Edits to a nanobody against the CI repressor of Rhodobacterales

The starting design was a 126-residue nanobody (VHH), modelled with its CDR3 loop lying against the CI repressor of Rhodobacterales. All structures and changes in binding described here were computed, not measured.

Target sequence: MKNLIHIWPTVADLADDLGLPYQTVHSWTARGIPAKRYAEIITAARRKGHALSFEDLAGPLDNEDAA

Starting design: QVQLVESGGGPVEAGGSLRLSCAASGRTSSIYLMAWFRQAPGKEREFLSVLNWRSGSTSIADSVKGRFTMSRDPAKITVYLQMNGLKPEDTAVYYCAALSKPYAFGLIFLEDFSDWGQGTQVTVSS

Modelled complex:
Amino acid sequence: MKNLIHIWPTVADLADDLGLPYQTVHSWTARGIPAKRYAEIITAARRKGHALSFEDLAGPLDNEDAA
Amino acid sequence: QVQLVESGGGPVEAGGSLRLSCAASGRTSSIYLMAWFRQAPGKEREFLSVLNWRSGSTSIADSVKGRFTMSRDPAKITVYLQMNGLKPEDTAVYYCAALSKPYAFGLIFLEDFSDWGQGTQVTVSS
Repeated sequence: MKNLIHIWPTVADLADDLGLPYQTVHSWTARGIPAKRYAEIITAARRKGHALSFEDLAGPLDNEDAA
Repeated sequence: QVQLVESGGGPVEAGGSLRLSCAASGRTSSIYLMAWFRQAPGKEREFLSVLNWRSGSTSIADSVKGRFTMSRDPAKITVYLQMNGLKPEDTAVYYCAALSKPYAFGLIFLEDFSDWGQGTQVTVSS
């Protein structure tokens, strides 16, 4: 499973590339990425020279407690 | 707060190996993730690996996969970075960091790591 930190080191980097509010993107760190956002994230990654697939974003989430 | 102390850096010849250590103290029961980063002069801080503290599972950046391995000693509250096949481009300050908040998997950002060590220098000569 991939992490996105090497493409977007900060929440602001990802939010800026997606044109979304910081708090919206930051909320995904607790809730996961909404499936409706996958295509936008894949497109943004491609603009930065990175290939992501839907499976990279929707693959098995770690079942880590978010507590 | 968690205090992190890296050790094990130093000069090494190309092709050699080093094992870095990061000992954690303080509020260590709050740790969810431990990670290794590095920063070469004039470059941005680069993610290397992350370890889930509870499960022991790890993820390694593609750039060092096959050469670097992350592990832990839960009794000493210490994580390690075993670095093999070292190259001059691995020369950097290596940092240990701790994330002490809940997180969604895969969405790990620099600002989520609340505690950082002082760094340990690794210098790889040809």

Numbering runs sequentially along each chain rather than by an antibody scheme, and residues are the binder's unless assigned to the target. In CDR3, Leu107 rested against target Leu4, Trp28, Thr29 and Ile33, and Phe109 against target Trp8, Pro9, Thr10, Val11, Leu14 and Thr29. Ala104, Leu110 and Glu111 hydrogen-bonded to the target backbone, while framework Phe37 and Phe47 met target Ile5. Each trial edited the best design so far, called the parent.

1. With Phe109 to Leu in CDR3, predicted association deteriorated sharply. The ring had spanned the largely nonpolar patch around target Trp8, Val11 and Leu14, whereas the variant could not be placed reliably. Leucine, though hydrophobic, probably lacked the breadth to cover this surface. The parent was retained.

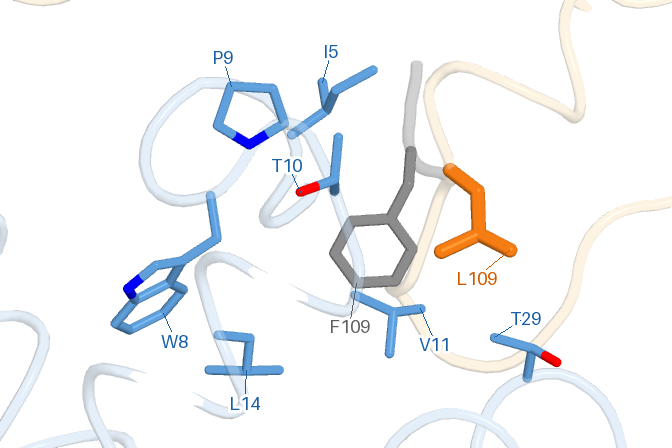
Phe109 to Leu near target Trp8, Pro9, Val11 and Leu14, with the old side chain gray, the new one orange and target residues blue. In every panel, a dashed line is a polar contact in that particular model; some don't hold up in repeat predictions, and the text doesn't count them.

2. With Tyr32 to Leu in CDR1, and Leu107 to Val and Leu110 to Met in CDR3, modelled binding came out stronger than for the parent. Position 32 lost a faint contact with target Asp65. The shorter Val107 kept target Trp28, Thr29 and Ile33 but released Leu4, while Met110 left target Ile5 and preserved the backbone hydrogen bond to Pro9. Ser59 and Asp112 gained hydrogen bonds to target His6 and His26, respectively. No single edit could be credited, and all three were carried forward.

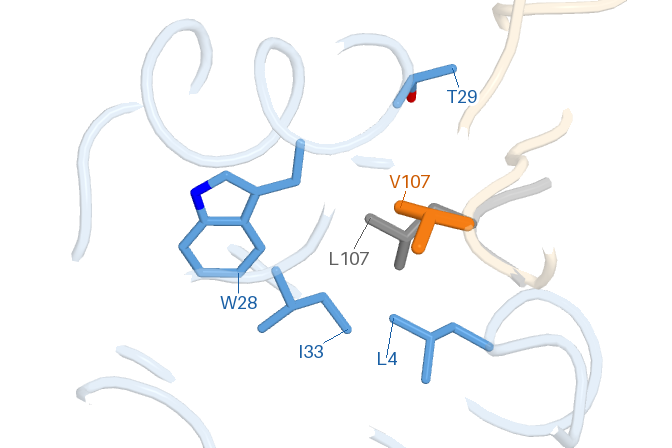
Leu107 to Val beside target Leu4, Trp28, Thr29 and Ile33.

3. Introducing Tyr103 to Val, Gly106 to Asp and Phe113 to Ile, all in CDR3, was predicted to lower binding greatly. Tyr103 and Phe113 had only grazed the target, but Gly106 had shared a backbone hydrogen bond with target Leu4. No dependable binding arrangement emerged. Replacing flexible glycine may have strained the loop, although that edit was not isolated. The set was discarded.

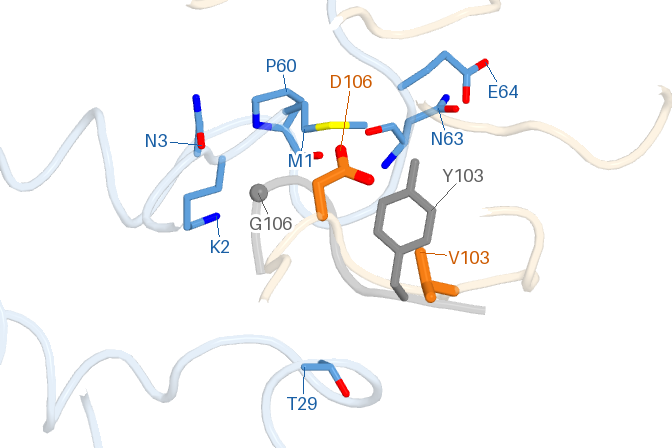
Gly106 to Asp and Tyr103 to Val, with target Met1, Asn3, Thr29 and Pro60.

4. Tyr103 to Glu and Ile108 to Val were evaluated in CDR3, and this binder was predicted to bind more strongly than the parent. Position 103 gave up its slight contact with target Thr29, and the smaller Val108 only brushed target Ile5, against which isoleucine had rested. The binder shifted, bringing Phe47 onto target Pro9 and Val50 onto Ile5, while Phe37 left Ile5 and Ala104 lost its backbone bond. This reseating may explain the gain. Both edits were kept.

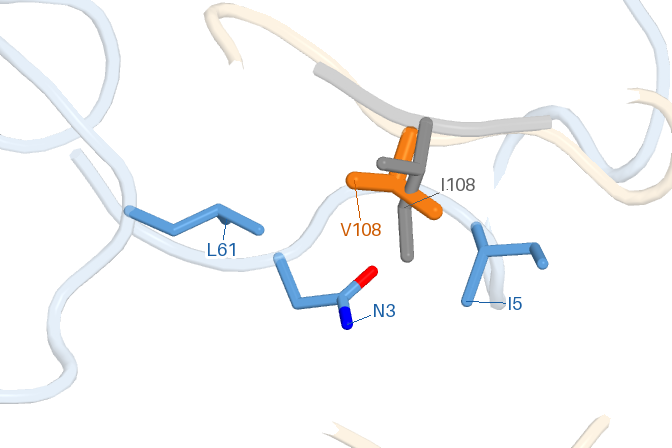
Ile108 to Val near target Asn3, Ile5 and Leu61.

5. For Leu32 to Phe in CDR1, computed binding persisted essentially unchanged. Leucine had skimmed target Leu61, while the larger ring lay against both Leu61 and Asp62 of the target. Phe113 lost contact with target Ile5. The extra coverage brought no evident net benefit, and Leu32 stayed.

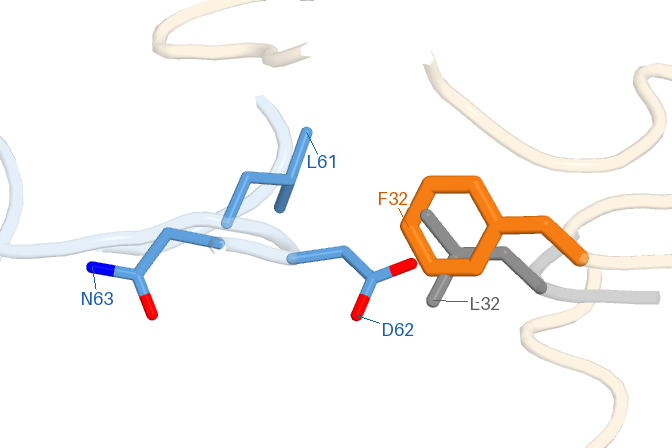
Leu32 to Phe beside target Leu61, Asp62 and Asn63.

6. With Asp112 to Tyr in CDR3, association seemed to deteriorate greatly in the model. Aspartate had lightly touched target Thr29, whereas tyrosine pressed against and hydrogen-bonded to target His26 and Thr29. These added contacts did not explain the loss, though the ring's bulk may have been awkward for the loop. The edit was dropped.

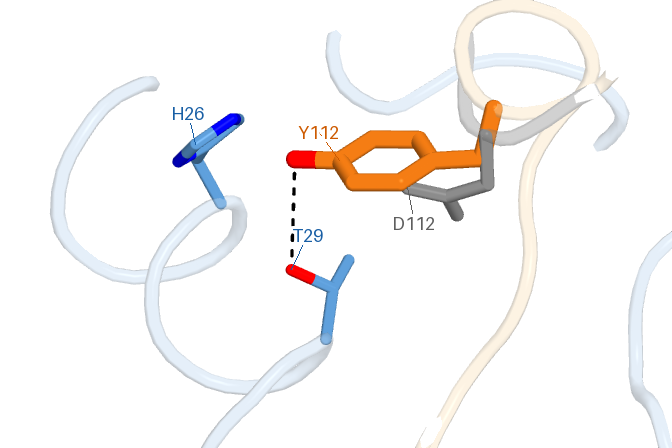
Asp112 to Tyr near target His26 and Thr29.

7. With Phe105 to Thr and Phe109 to Trp in CDR3, predicted binding came out far weaker than for the parent. Thr105 kept a backbone hydrogen bond to target Leu61 and added another to Thr29. Trp109 bonded to the backbone of target Thr10 but lost Trp8 and Leu14, suggesting that the larger ring fitted the patch poorly. The two effects could not be separated, and neither edit was kept.

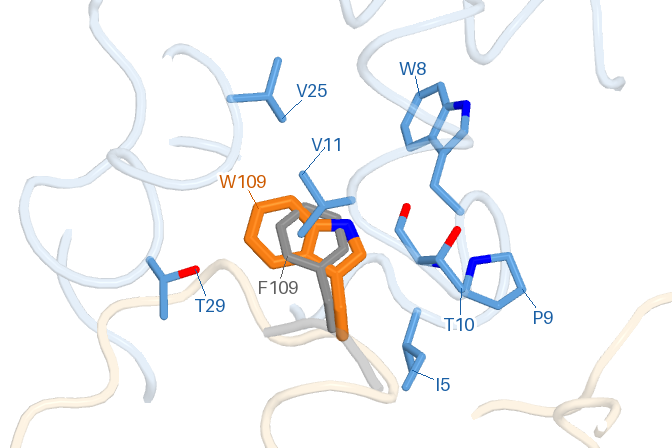
Phe109 to Trp among target Trp8, Pro9, Thr10, Val11, Val25 and Thr29.

8. Introducing Phe109 to Leu into the current parent lowered predicted binding severely. The ring's contacts had by now extended to target Val25, and with leucine the complex again had no reliable placement. The apparent need for a broad, flat side chain had outlasted the shift in seating, and Phe109 remained.

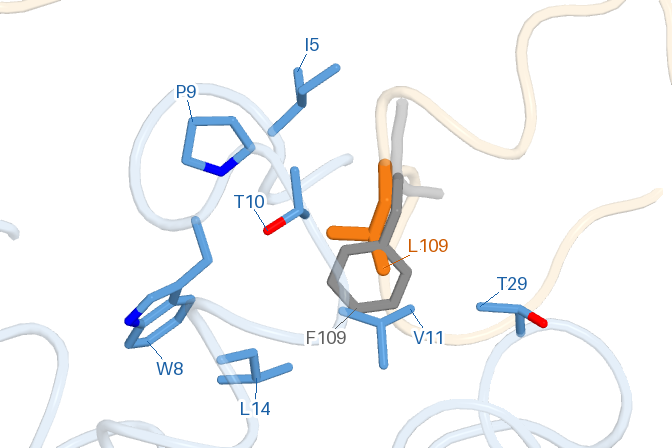
Phe109 to Leu near target Trp8, Val11, Leu14 and Thr29.

9. Asp112 to Ser was evaluated in CDR3, and this binder was expected to bind more strongly than the parent. Serine, like aspartate, made only glancing contact with target Thr29. However, Phe105 and Val107 gained backbone hydrogen bonds to target Gly32 and Trp28, respectively. Given the result with tyrosine, a small, uncharged residue may have let the loop settle against the end of this helix. Ser112 was carried forward.

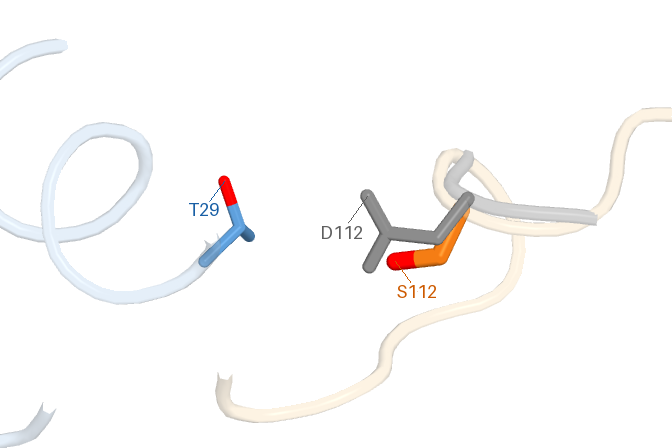
Asp112 to Ser beside target Thr29.

10. For Ser59 to Val in CDR2 and Ala104 to Lys in CDR3, modelled binding remained about the same. Valine rested on target His6 as serine had. Alanine had grazed target Pro60 and Leu61, while lysine found no lasting partner, and Glu111 gained a hydrogen bond to target Tyr22. Both positions appeared tolerant, and the parent stood.

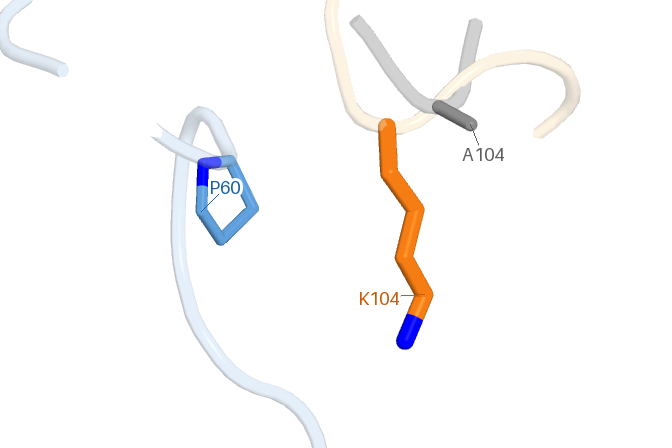
Ala104 to Lys near target Pro60.

11. With Leu32 to Phe in CDR1, Asn52 to Arg in CDR2 and Phe105 to Tyr in CDR3, predicted association held. Phe32 kept target Leu61 but not Asn63. Position 52 exchanged a hydrogen bond to the backbone of target Asp62 for one to Asn3. Tyr105 lost the bond to target Gly32 and only skimmed Pro60. These contacts seemed replaceable, but the edits were not adopted.

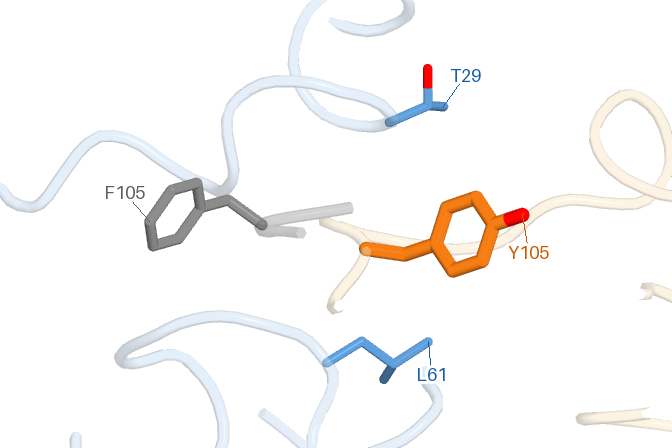
Phe105 to Tyr with target Thr29 and Leu61, the old binder laid onto the new pose.

12. With Phe113 to Tyr in CDR3, computed binding came out far weaker than for the parent. Phenylalanine had made only marginal contact with target Ile5, yet adding a hydroxyl left the binder without a credible placement. The contacts did not account for this; the ring may support the loop from a nonpolar niche. Phe113 was retained.

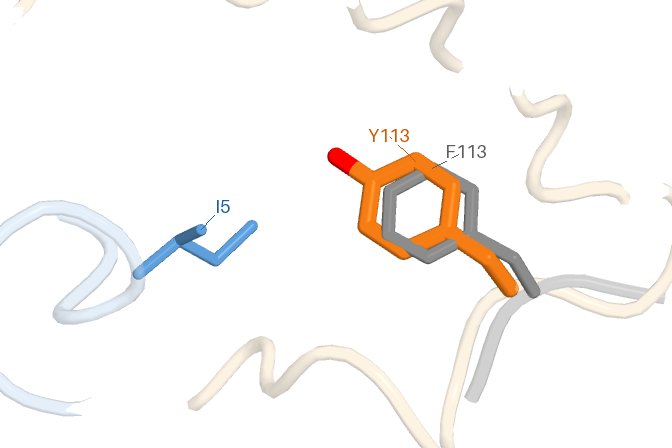
Phe113 to Tyr near target Ile5.

13. Introducing Ser59 to Tyr in CDR2 and Phe109 to Trp in CDR3 was predicted to reduce binding greatly. Tyr59 kept the contact with target His6, while Val50 lost target Ile5. Trp109 hydrogen-bonded to target Thr29 but again lost Trp8. That recurrence cast suspicion on tryptophan, although it was never tried alone. Both edits were discarded.

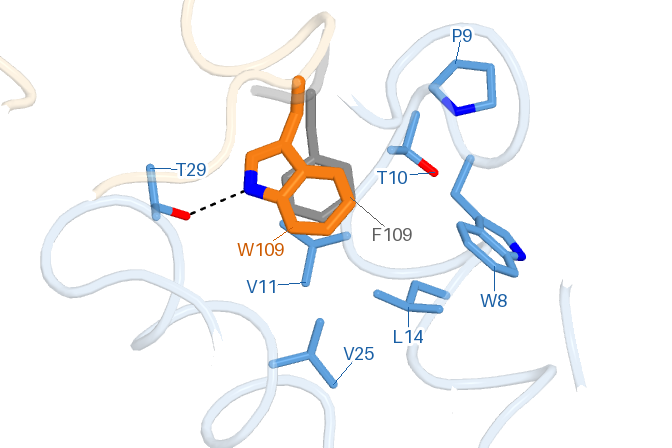
Phe109 to Trp among target Trp8, Val11, Leu14, Val25 and Thr29.

14. Leu32 to Tyr in CDR1, Arg54 to Ala in CDR2 and Phe105 to Gly in CDR3 were evaluated, and predicted binding roughly matched the parent's. Positions 32 and 54 lost their contacts with the target's tail at Leu61, Asn63 and Asp65. Gly105 lost target Pro60 and the bond to Gly32, while Val107 moved from target Thr29 to Ile33. The tail apparently contributed little. The parent was kept.

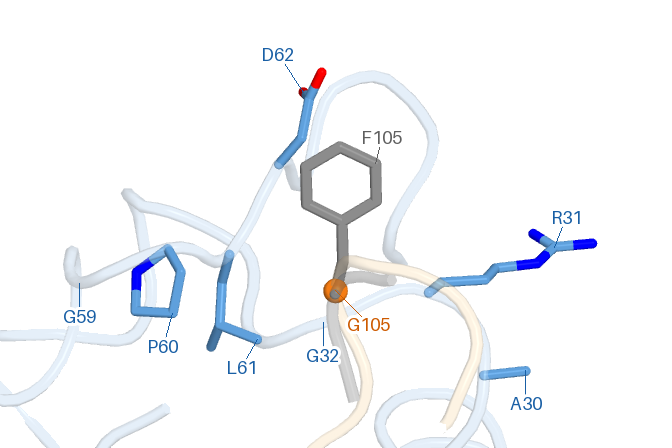
Phe105 to Gly near target Arg31, Gly32, Pro60 and Leu61.

15. For Arg54 to Ser in CDR2, with Glu103 to Leu and Met110 to Val in CDR3, modelled binding deteriorated. Ser54 merely brushed target Asn63 and Glu64, where arginine had lain against Asn63 and Asp65. Leu103 newly grazed target Thr29, Val110 preserved methionine's contacts, and Phe105 lost its bond to target Gly32. Since the previous trial had tolerated similar losses, the cause remained unclear. The set was dropped.

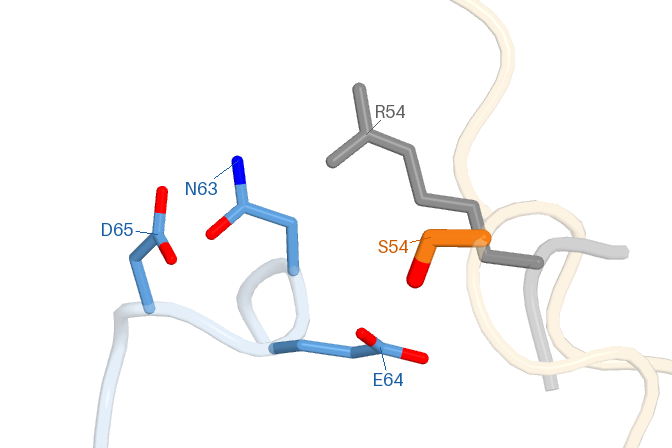
Arg54 to Ser beside target Asn63, Glu64 and Asp65.

16. With Ser55 to Lys in CDR2 and Glu111 to Lys in CDR3, predicted association deteriorated sharply. Lys55 faintly touched the target's tail, where serine had had no stable partner. Glu111 had rested on target Thr10 and Val11 and bonded to the Val11 backbone, whereas Lys111 turned to bond with target Tyr22 and His26. Met110 also lost target Thr10. Glutamate can accept a hydrogen bond from an exposed amide at the start of a helix and lysine cannot, a plausible but unisolated cause. Neither edit was kept.

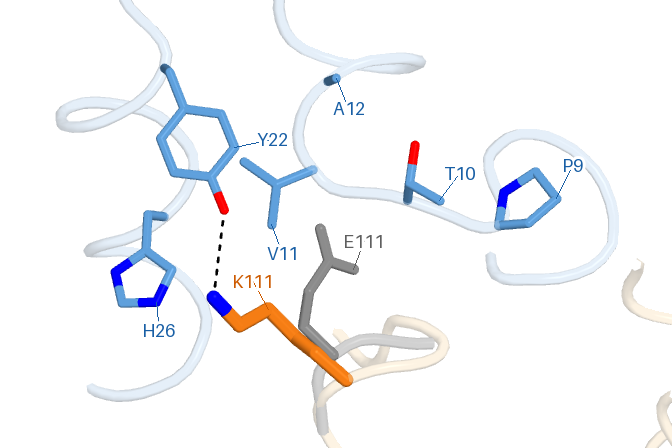
Glu111 to Lys with target Thr10, Val11, Tyr22 and His26.

The best design was that of trial 9, combining Tyr32 to Leu, Tyr103 to Glu, Leu107 to Val, Ile108 to Val, Leu110 to Met and Asp112 to Ser. It was predicted to bind far better than the starting design, with a confidently modelled interface.

Final design: QVQLVESGGGPVEAGGSLRLSCAASGRTSSILLMAWFRQAPGKEREFLSVLNWRSGSTSIADSVKGRFTMSRDPAKITVYLQMNGLKPEDTAVYYCAALSKPEAFGVVFMESFSDWGQGTQVTVSS

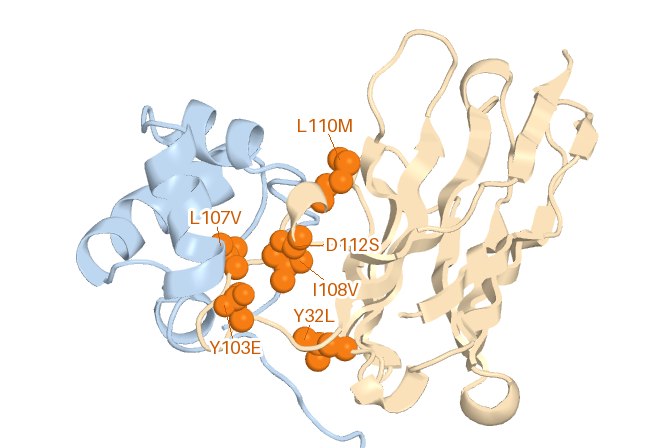
The whole final complex, with the target pale blue, the binder pale orange and side chains that differ from the start as orange spheres.

Overall, the predictions favored an interface carried by CDR3. They favored phenylalanine at 109 over the target's Trp8, Val11, Leu14 and Val25 patch, a compact hydrophobic residue at 107 against target Trp28, a backbone bond from 110 to target Pro9, and glutamate at 111 meeting the target's Val11 backbone. Small, neutral serine suited 112, and Phe113 was best preserved, while Phe47 and Val50 covered target Ile5. Positions 32, 104 and 105 were more forgiving, and extra contact with the target's tail offered little. The predictions argued against leucine at 109 and tyrosine at 112 or 113 and, less certainly because they came with other edits, against tryptophan at 109, aspartate at 106 and lysine at 111.